Biochemist: The target is single-stranded DNA-binding protein, with this sequence: MITLKGTVSHLKVLKLSNSPLVYFQLDNQHCLIAKHSLNFLADVENGMQVIVGGQFNSRNQFVAAKYAVLGKTRIMIDMENFQQSHSIS

The starting minibinder is: SEEERRFIEEFAEFAAEKAKENAKRLLTPEEAAKVRKDSRVLDEAVEEFYRLMVRWLTAMFATGNYPYNEVLFSQ

The two are predicted to dock like this:
């Protein structure tokens, strides 16, 4: 398993399903993720730094099987805002 | 607790709705056309996300562990 680190850009859903095929670039590297990709779409947005684990396919695209966000994820930000919006006021 | 369960379900619903809108924004034209014609695949994906979020948040509150900044590997 190879790990790569970089900044996410050009996030797209190539094929919608129960396990969507998601495309993104990590710096200049073309990447795909299908495993845990619903979580990925909820956690990650363009401009975030991530570490991905996976392997290259025959088309020189990096196929990620795992990911981690460096810093606050989109879900963490949304939860903080949700708590503020639904707290006693 | 019941208060934690209610929070989990309310946030999971909120997050699922945001994920639905985000997924629509990120679809290629080909996939967007399919969803406009029949939204069942999108609805199924969003419902699966809702269930996953409820399960994940429930486990996190039960353990007191909050590892959002770390690898979200299922293994």
């Amino acid at each position: 398993m190879i790990t790569l680190k970089g900044t996410v850009s050009h996030l797209k859903v190539l094929k919608l399903s129960n396990s969507p095929l998601v495309y993104f670039q990590l710096d200049n590297q073309h990447c795909l993720i299908a495993k845990h990709s619903l979580n990925f779409l909820a956690d990650v947005e363009n401009g975030m730094q991530v570490i991905v684990g996976g392997q290259f396919n025959s088309r020189n695209q990096f196929v990620a099987a795992k990911y981690a966000v460096l810093g606050k994820t989109r879900i963490m930000i949304d939860m903080e805002n949700f708590q503020q919006s639904h707290s006693i006021s | 607790s019941e208060e934690e369960r209610r929070f989990i379900e309310e946030f999971a619903e909120f997050a699922a709705e945001k994920a639905k809108e985000n997924a629509k924004r990120l679809l290629t034209p080909e996939e967007a056309a399919k969803v406009r014609k029949d939204s069942r695949v999108l609805d199924e994906a969003v419902e699966e996300f809702y269930r996953l979020m409820v399960r994940w948040l429930t486990a996190m509150f039960a353990t007191g562990n909050y590892p959002y900044n770390e690898v979200l590997f299922s293994q």

Structural biologist: Every structure and binding outcome here comes from computation, not experiment.

Biochemist: What does tyrosine in place of Lys18 do in the binder's first helix?

Structural biologist: It is far inferior by the score. Lys18 forms a salt bridge with the target's Asp78, despite the target's positive Arg74 nearby. With tyrosine, the binder cannot be placed reliably, which suggests that the charge pair matters. Lysine stays.

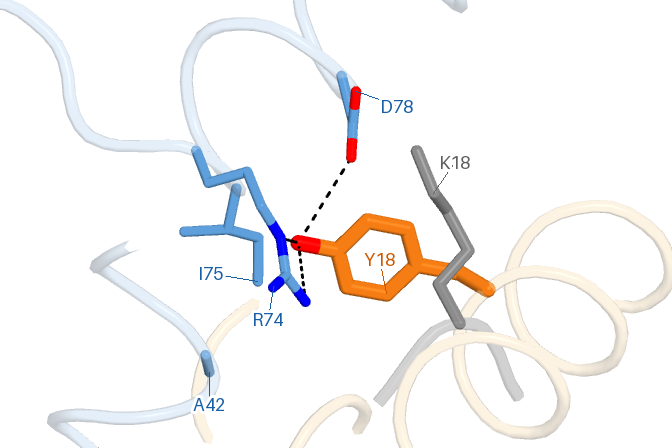
Tyrosine (orange) in place of binder Lys18 (gray), with target residues including Arg74 and Asp78 in blue. These views use one predicted model apiece and draw its polar contacts as dashes; only those that persist from model to model count as bonds in the text.

Biochemist: And lysine in place of Asn22, along the same helix?

Structural biologist: That is superior by the score and becomes the best design so far. Asn22 has no consistent partner, whereas lysine lies against the target's Leu41 and hydrogen-bonds to the backbone of Leu41 and Val44. Its length probably brings its amino group within reach of those carbonyls.

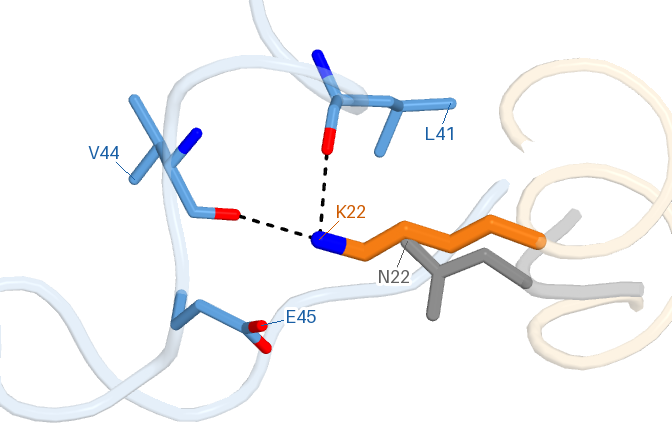
Lysine in place of Asn22, with target Leu41, Val44 and Glu45.

Biochemist: With Lys22 kept, what about glutamine in place of Asn69 in the fourth helix?

Structural biologist: The score is about level, so asparagine stays. Glutamine keeps contact with the target's Ala68 but loses Val69, while binder Tyr68 gains a hydrogen bond to target Asp43.

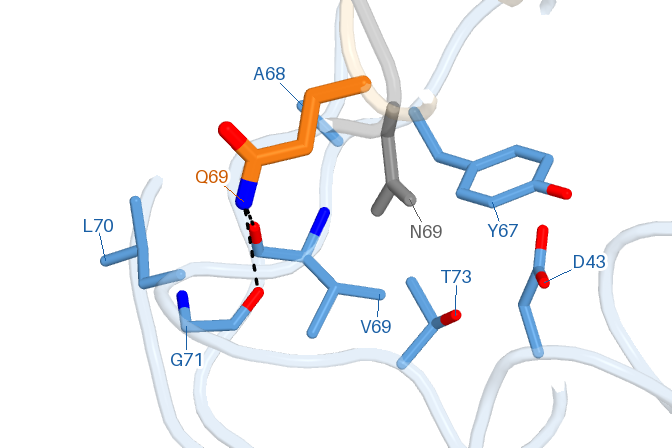
Glutamine in place of Asn69, with target Asp43, Ala68 and Val69.

Biochemist: How does leucine in place of Phe73 fare in that helix?

Structural biologist: It scores much the same and is not kept. The ring rests on the target's Lys66, Tyr67 and Ala68, while leucine makes no lasting contact. The contacts do not explain why that loss is tolerated.

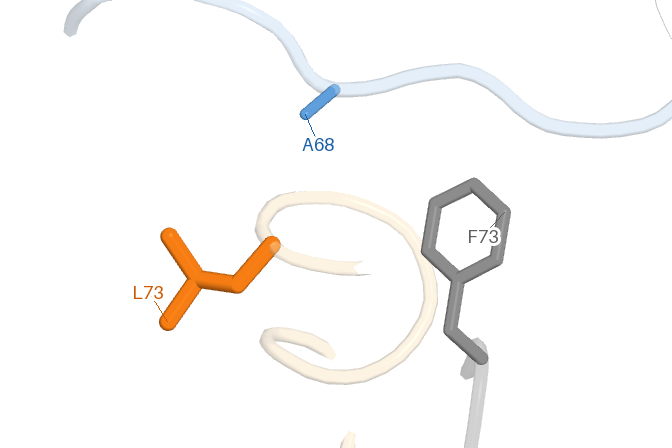
Leucine in place of Phe73, with target Ala68 and the old binder overlaid on the new pose.

Biochemist: What about valine in place of Leu26, at the end of the first helix?

Structural biologist: By the score, it is far inferior. Yet valine keeps the contact with target Lys12 and the backbone hydrogen bond to target Val13, so lost contacts are no explanation. Its branching close to the backbone may suit the helix poorly.

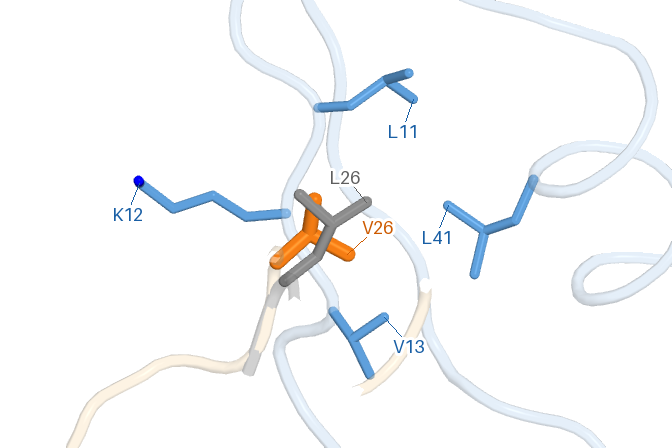
Valine in place of Leu26, with target Lys12, Val13 and Leu41.

Biochemist: Suppose we have valine in place of Glu31 in the second helix, and valine in place of Tyr66 in a loop?

Structural biologist: The pair is comparable to the best design so far, and neither change is kept. Position 31 loses its hydrogen bond to the target's Leu16 backbone, and position 66 leaves target Met76. New contacts, including binder Val46 against target Leu38, may compensate.

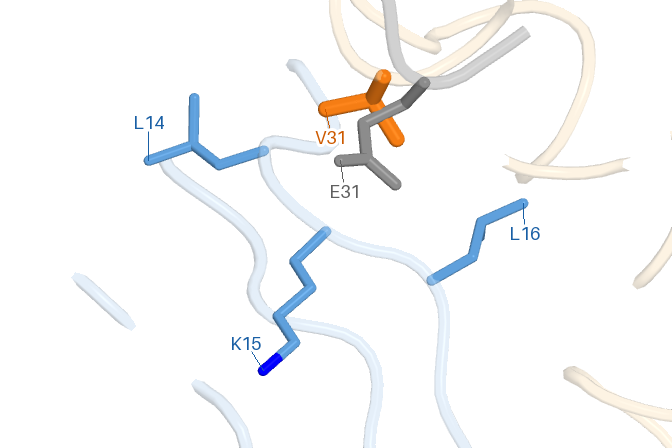
Valine in place of Glu31, with target Leu14, Lys15 and Leu16.

Biochemist: And isoleucine in place of Leu42 in the third helix, with phenylalanine in place of Asn69?

Structural biologist: Together they are inferior by the score. Isoleucine still touches target Leu16, but position 69 trades the target's Ala68 and Val69 for Asn39. Binder Glu44 also loses its hydrogen bond to target Asn18. Either change could be responsible.

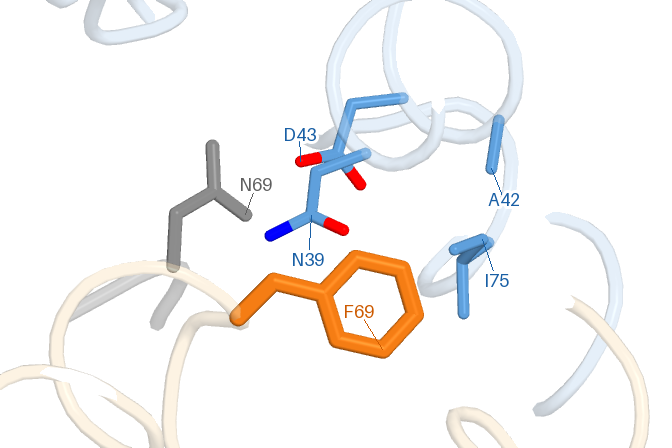
Phenylalanine in place of Asn69, with target Asn39 and Asp43 and the old binder overlaid on the new pose.

Biochemist: What does serine in place of Glu10 do in the first helix?

Structural biologist: The score hardly moves, and glutamate stays. Both residues touch the target's Phe82, so that contact apparently needs no negative charge.

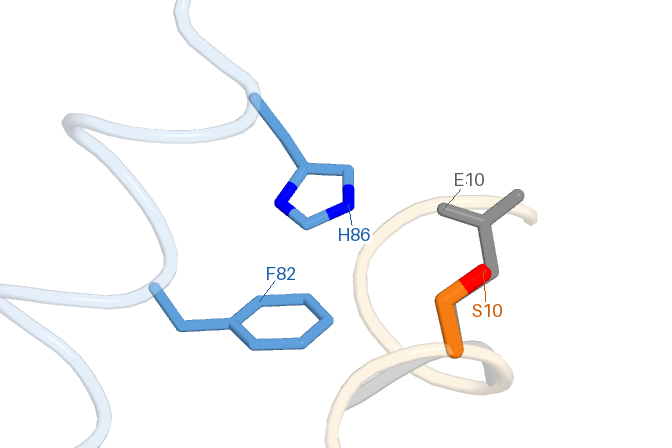
Serine in place of Glu10, with target Phe82 and His86.

Biochemist: And phenylalanine in place of Tyr66?

Structural biologist: This trial is roughly a tie, so tyrosine remains. Without the hydroxyl, the residue no longer sits against target Met76. As with valine here, losing that contact seems to cost little.

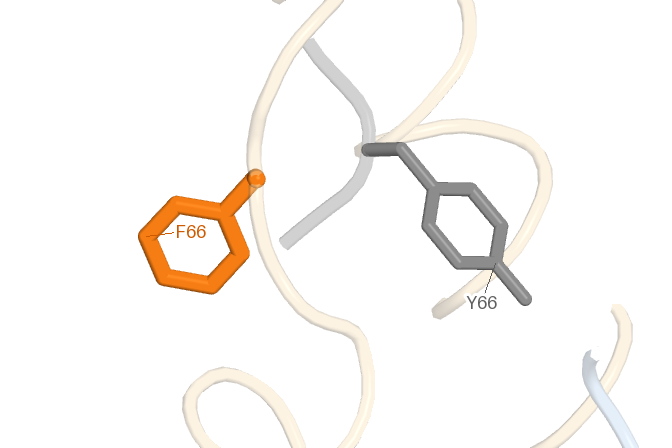
Phenylalanine in place of Tyr66, with the old binder overlaid on the new pose and no target residue near enough to draw.

Biochemist: What happens with tyrosine in place of Lys22 and glycine in place of Leu26?

Structural biologist: The result is far inferior by the score, with no dependable bound arrangement. Tyrosine lacks the amino group that probably bonds to the target's Leu41 and Val44 backbone, and flexible glycine may loosen the helix beside target Val13. This trial cannot separate the two effects.

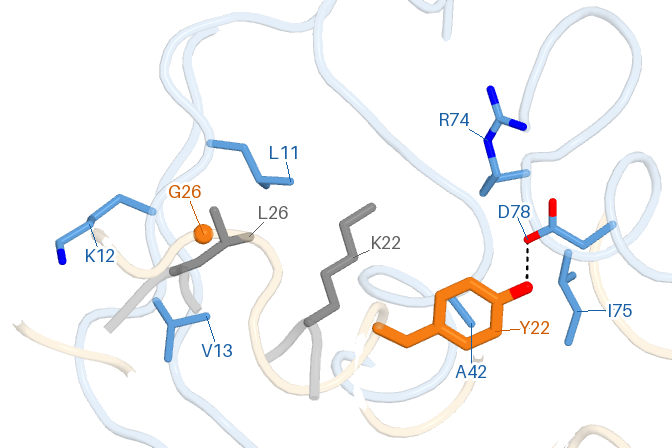
Tyrosine in place of Lys22 and glycine in place of Leu26, with target Lys12, Val13, Ala42 and Asp78.

Biochemist: How about phenylalanine in place of Met53 in the third helix?

Structural biologist: The score rates it inferior. Both side chains meet the target's Ile75, though binder Phe7 loses contact with target Ile88. A rigid ring may fit here less easily than flexible methionine.

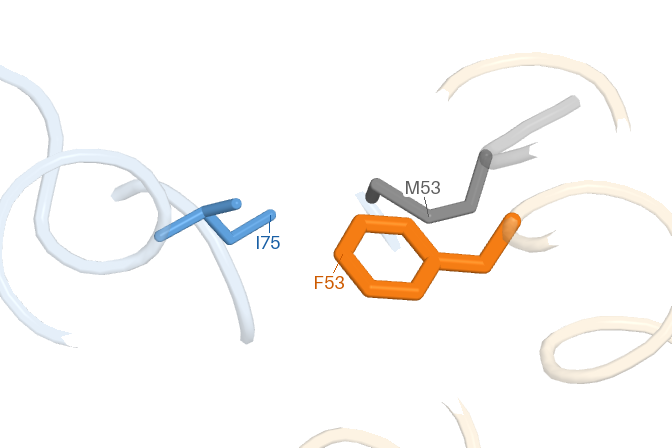
Phenylalanine in place of Met53, with target Ile75.

Biochemist: And leucine in place of Lys34 in the second helix, plus arginine in place of Glu44 in the third?

Structural biologist: That combination is inferior by the score. Position 34 has no regular target partner either way. Glu44 hydrogen-bonds to target Asn18, which arginine only grazes. That loss may contribute, but the leucine's effect is not isolated.

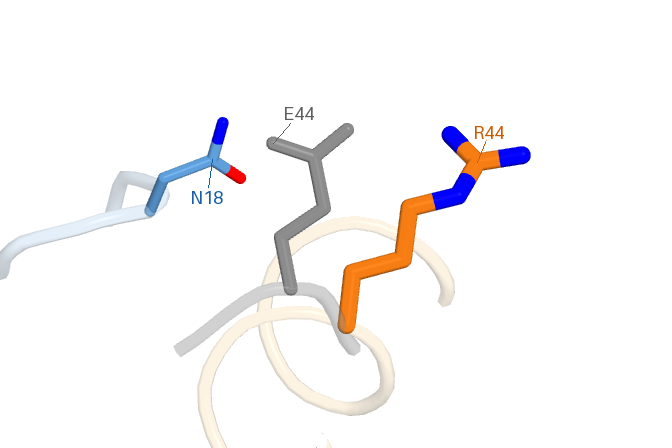
Arginine in place of Glu44, with target Asn18.

Biochemist: What about isoleucine in place of Trp56 in the third helix, with aspartate in place of Pro67 in the following loop?

Structural biologist: This pair is superior by the score, and both join Lys22 in the best design so far. Tryptophan lies against the target's Ile75 and Met79, whereas isoleucine just brushes Asn39. Position 67 has no stable target contact before or after. Elsewhere, binder Thr28 gains a backbone hydrogen bond with target Val13 and binder Leu26 meets target Leu41, while binder Glu44 loses its bond to target Asn18. The binder may settle differently overall, but neither change can take the credit alone.

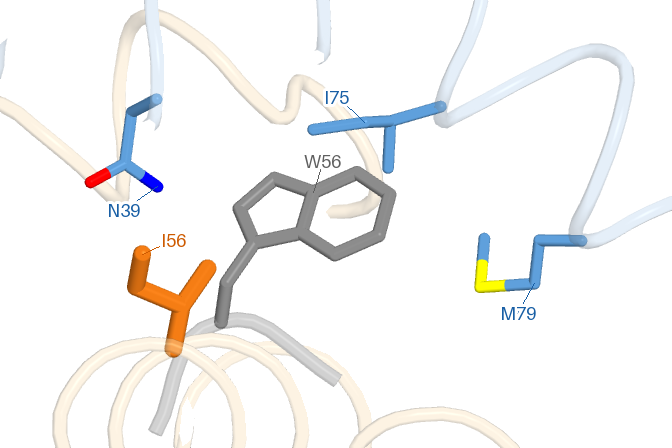
Isoleucine in place of Trp56, with target Asn39, Ile75 and Met79.

Biochemist: On this background, how does glutamine in place of Asn69 fare?

Structural biologist: Again the score is essentially unchanged, and asparagine stays. Glutamine keeps the hydrogen bond to the target's Val69 backbone, loses the one to Asp43 and reaches Thr73. Either amide seems acceptable.

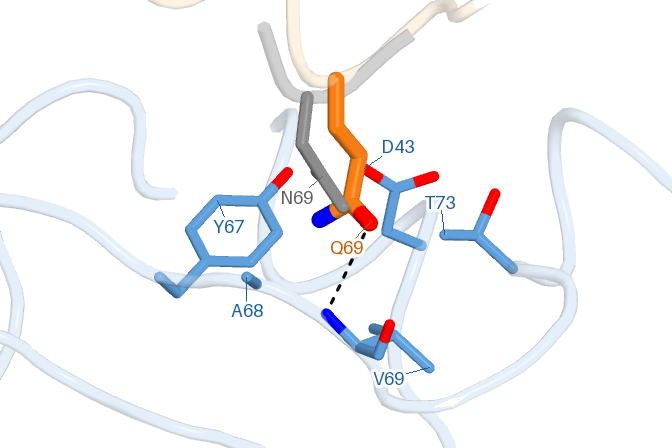
Glutamine in place of Asn69, with target Asp43, Val69 and Thr73.

Biochemist: And tyrosine in place of Leu27, in the loop after the first helix, with threonine in place of Asn69?

Structural biologist: They are far inferior by the score. Tyrosine still contacts the target's Val13 and Leu16. Threonine keeps the hydrogen bond to target Asp43 but loses the one to the Val69 backbone. The ring's bulk, threonine's shorter reach or both could be responsible.

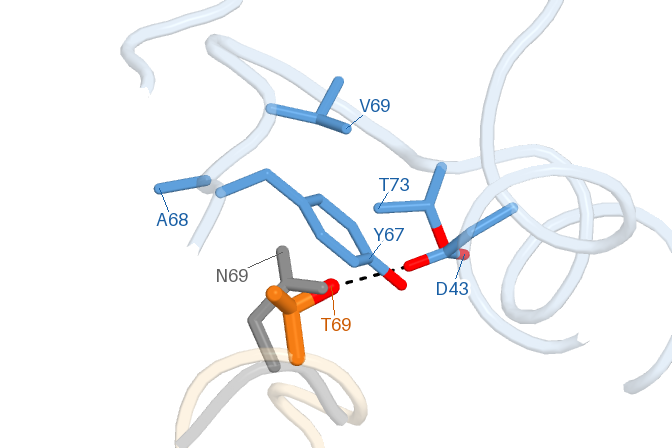
Threonine in place of Asn69, with target Asp43, Tyr67 and Val69.

Biochemist: What does tyrosine in place of Phe73 do?

Structural biologist: By the score it is superior, and it is carried forward. The ring keeps its contacts with the target's His36, Lys66 and Tyr67 and adds a hydrogen bond to the Tyr67 backbone. The hydroxyl plausibly supplies a polar anchor without sacrificing packing.

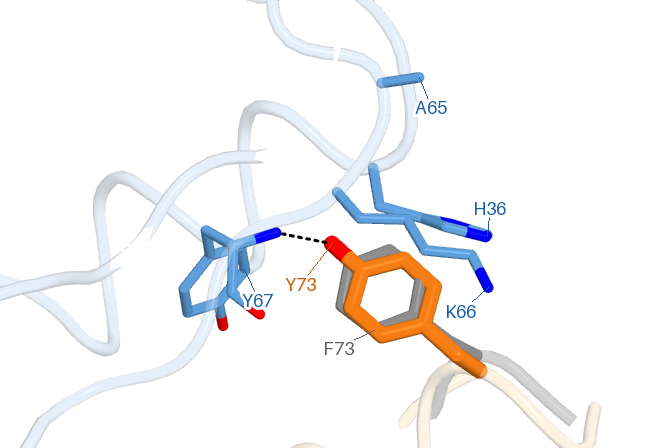
Tyrosine in place of Phe73, with target His36, Lys66 and Tyr67.

Biochemist: And leucine in place of Asn69?

Structural biologist: That change is inferior by the score. Leucine touches the target's Tyr67, Ala68 and Thr73, but its side chain cannot make asparagine's hydrogen bonds to Asp43 and the Val69 backbone. Since glutamine is tolerated, the amide probably matters more than the exact length.

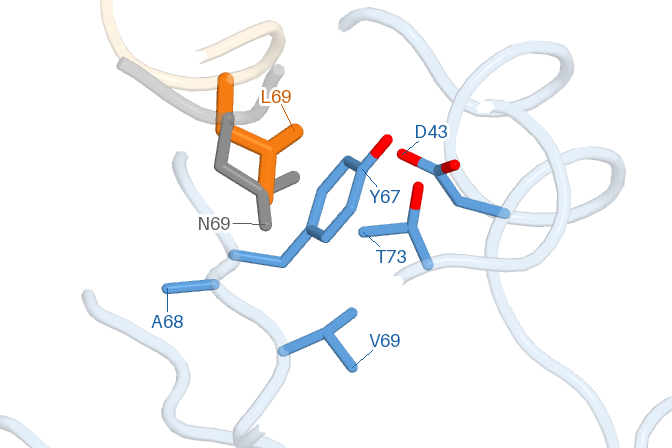
Leucine in place of Asn69, with target Asp43, Tyr67, Ala68 and Val69.

Biochemist: What about glutamate in place of Val41 in the third helix, and asparagine in place of Leu72 in the fourth?

Structural biologist: The score marks that design far inferior. Position 41 loses target Leu16. Position 72 swaps packing against the target's His36, Asn39 and Tyr67 for hydrogen bonds to the latter two, and binder Asn69 loses its bond to target Asp43. Polar groups must shed water to bond, so the new bonds may not repay the lost packing. Each change's share is unknown.

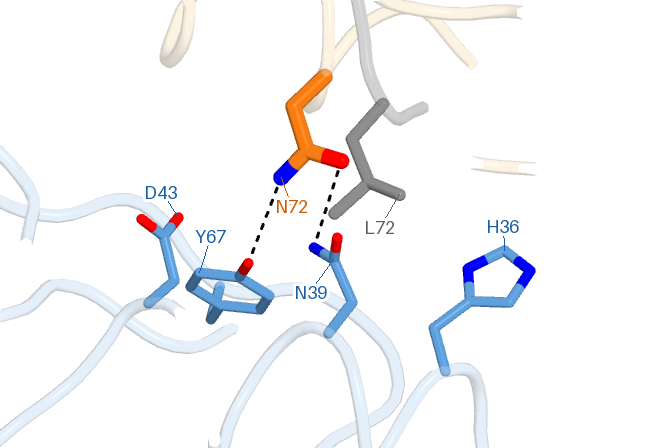
Asparagine in place of Leu72, with target His36, Asn39 and Tyr67.

Biochemist: And leucine in place of Tyr73?

Structural biologist: It is far inferior by the score. Leucine only skims the target's Tyr67 and Ala68, giving up both the ring contacts and the backbone hydrogen bond. Binder Thr28 and Asn69 each lose a hydrogen bond too. Leucine roughly matches phenylalanine in the earlier trial, so this drop may reflect both the hydroxyl and the altered background.

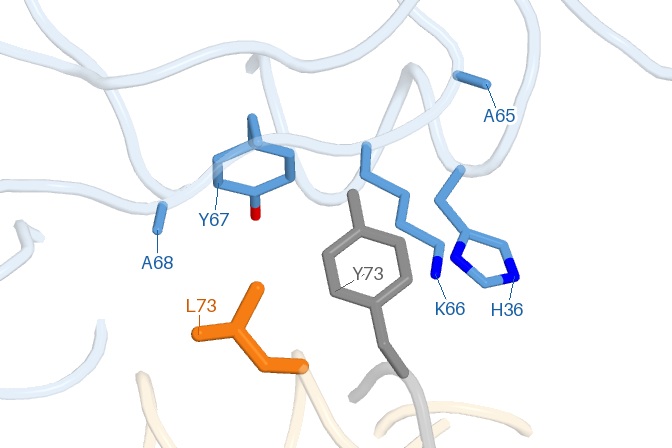
Leucine in place of Tyr73, with target His36, Lys66, Tyr67 and Ala68.

Biochemist: Which design ranks highest overall?

Structural biologist: The one with lysine in place of Asn22, isoleucine in place of Trp56, aspartate in place of Pro67 and tyrosine in place of Phe73. It is far superior to the start by the score, with a confidently predicted interface.

Its sequence is: SEEERRFIEEFAEFAAEKAKEKAKRLLTPEEAAKVRKDSRVLDEAVEEFYRLMVRILTAMFATGNYDYNEVLYSQ

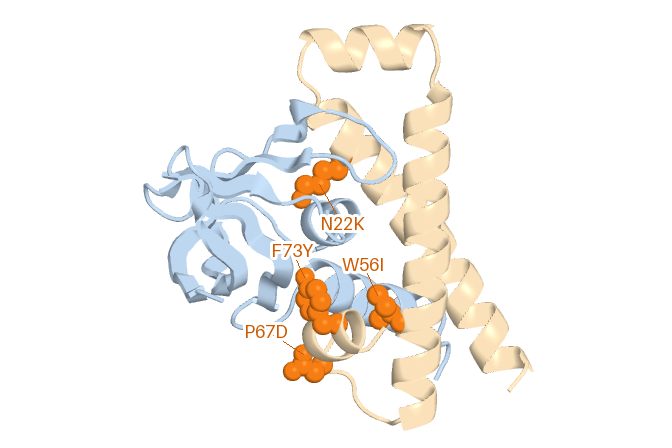
The whole complex, with the target pale blue, the binder pale orange and side chains that differ from the start as orange spheres.

Biochemist: So what does this target want from a binder?

Structural biologist: The predictions favor nonpolar packing held in register by well-placed polar groups. Binder Phe7, Phe11 and Phe14 gather around target Phe82, although no trial varies them. Binder Leu27, Val41 and Leu42 cover target Leu16, binder Met53 meets target Ile75, and binder Leu72 lies against target His36 and Tyr67. The binder's backbone at Leu26 and Thr28 pairs with target Val13.

Among the binder's polar side chains, the predictions favor lysine at 18 for target Asp78, along with groups that reach the target's backbone: lysine at 22, an amide at 69 and tyrosine at 73. Ile56 and Asp67 are favored as a pair, while positions 10 and 66 look tolerant.

They disfavor tyrosine at 18, valine at 26, phenylalanine at 53, and leucine replacing Asn69 or Tyr73. Paired changes also caution, less directly, against glycine at 26, a ring at 22 or 27, and polar residues at 41 and 72.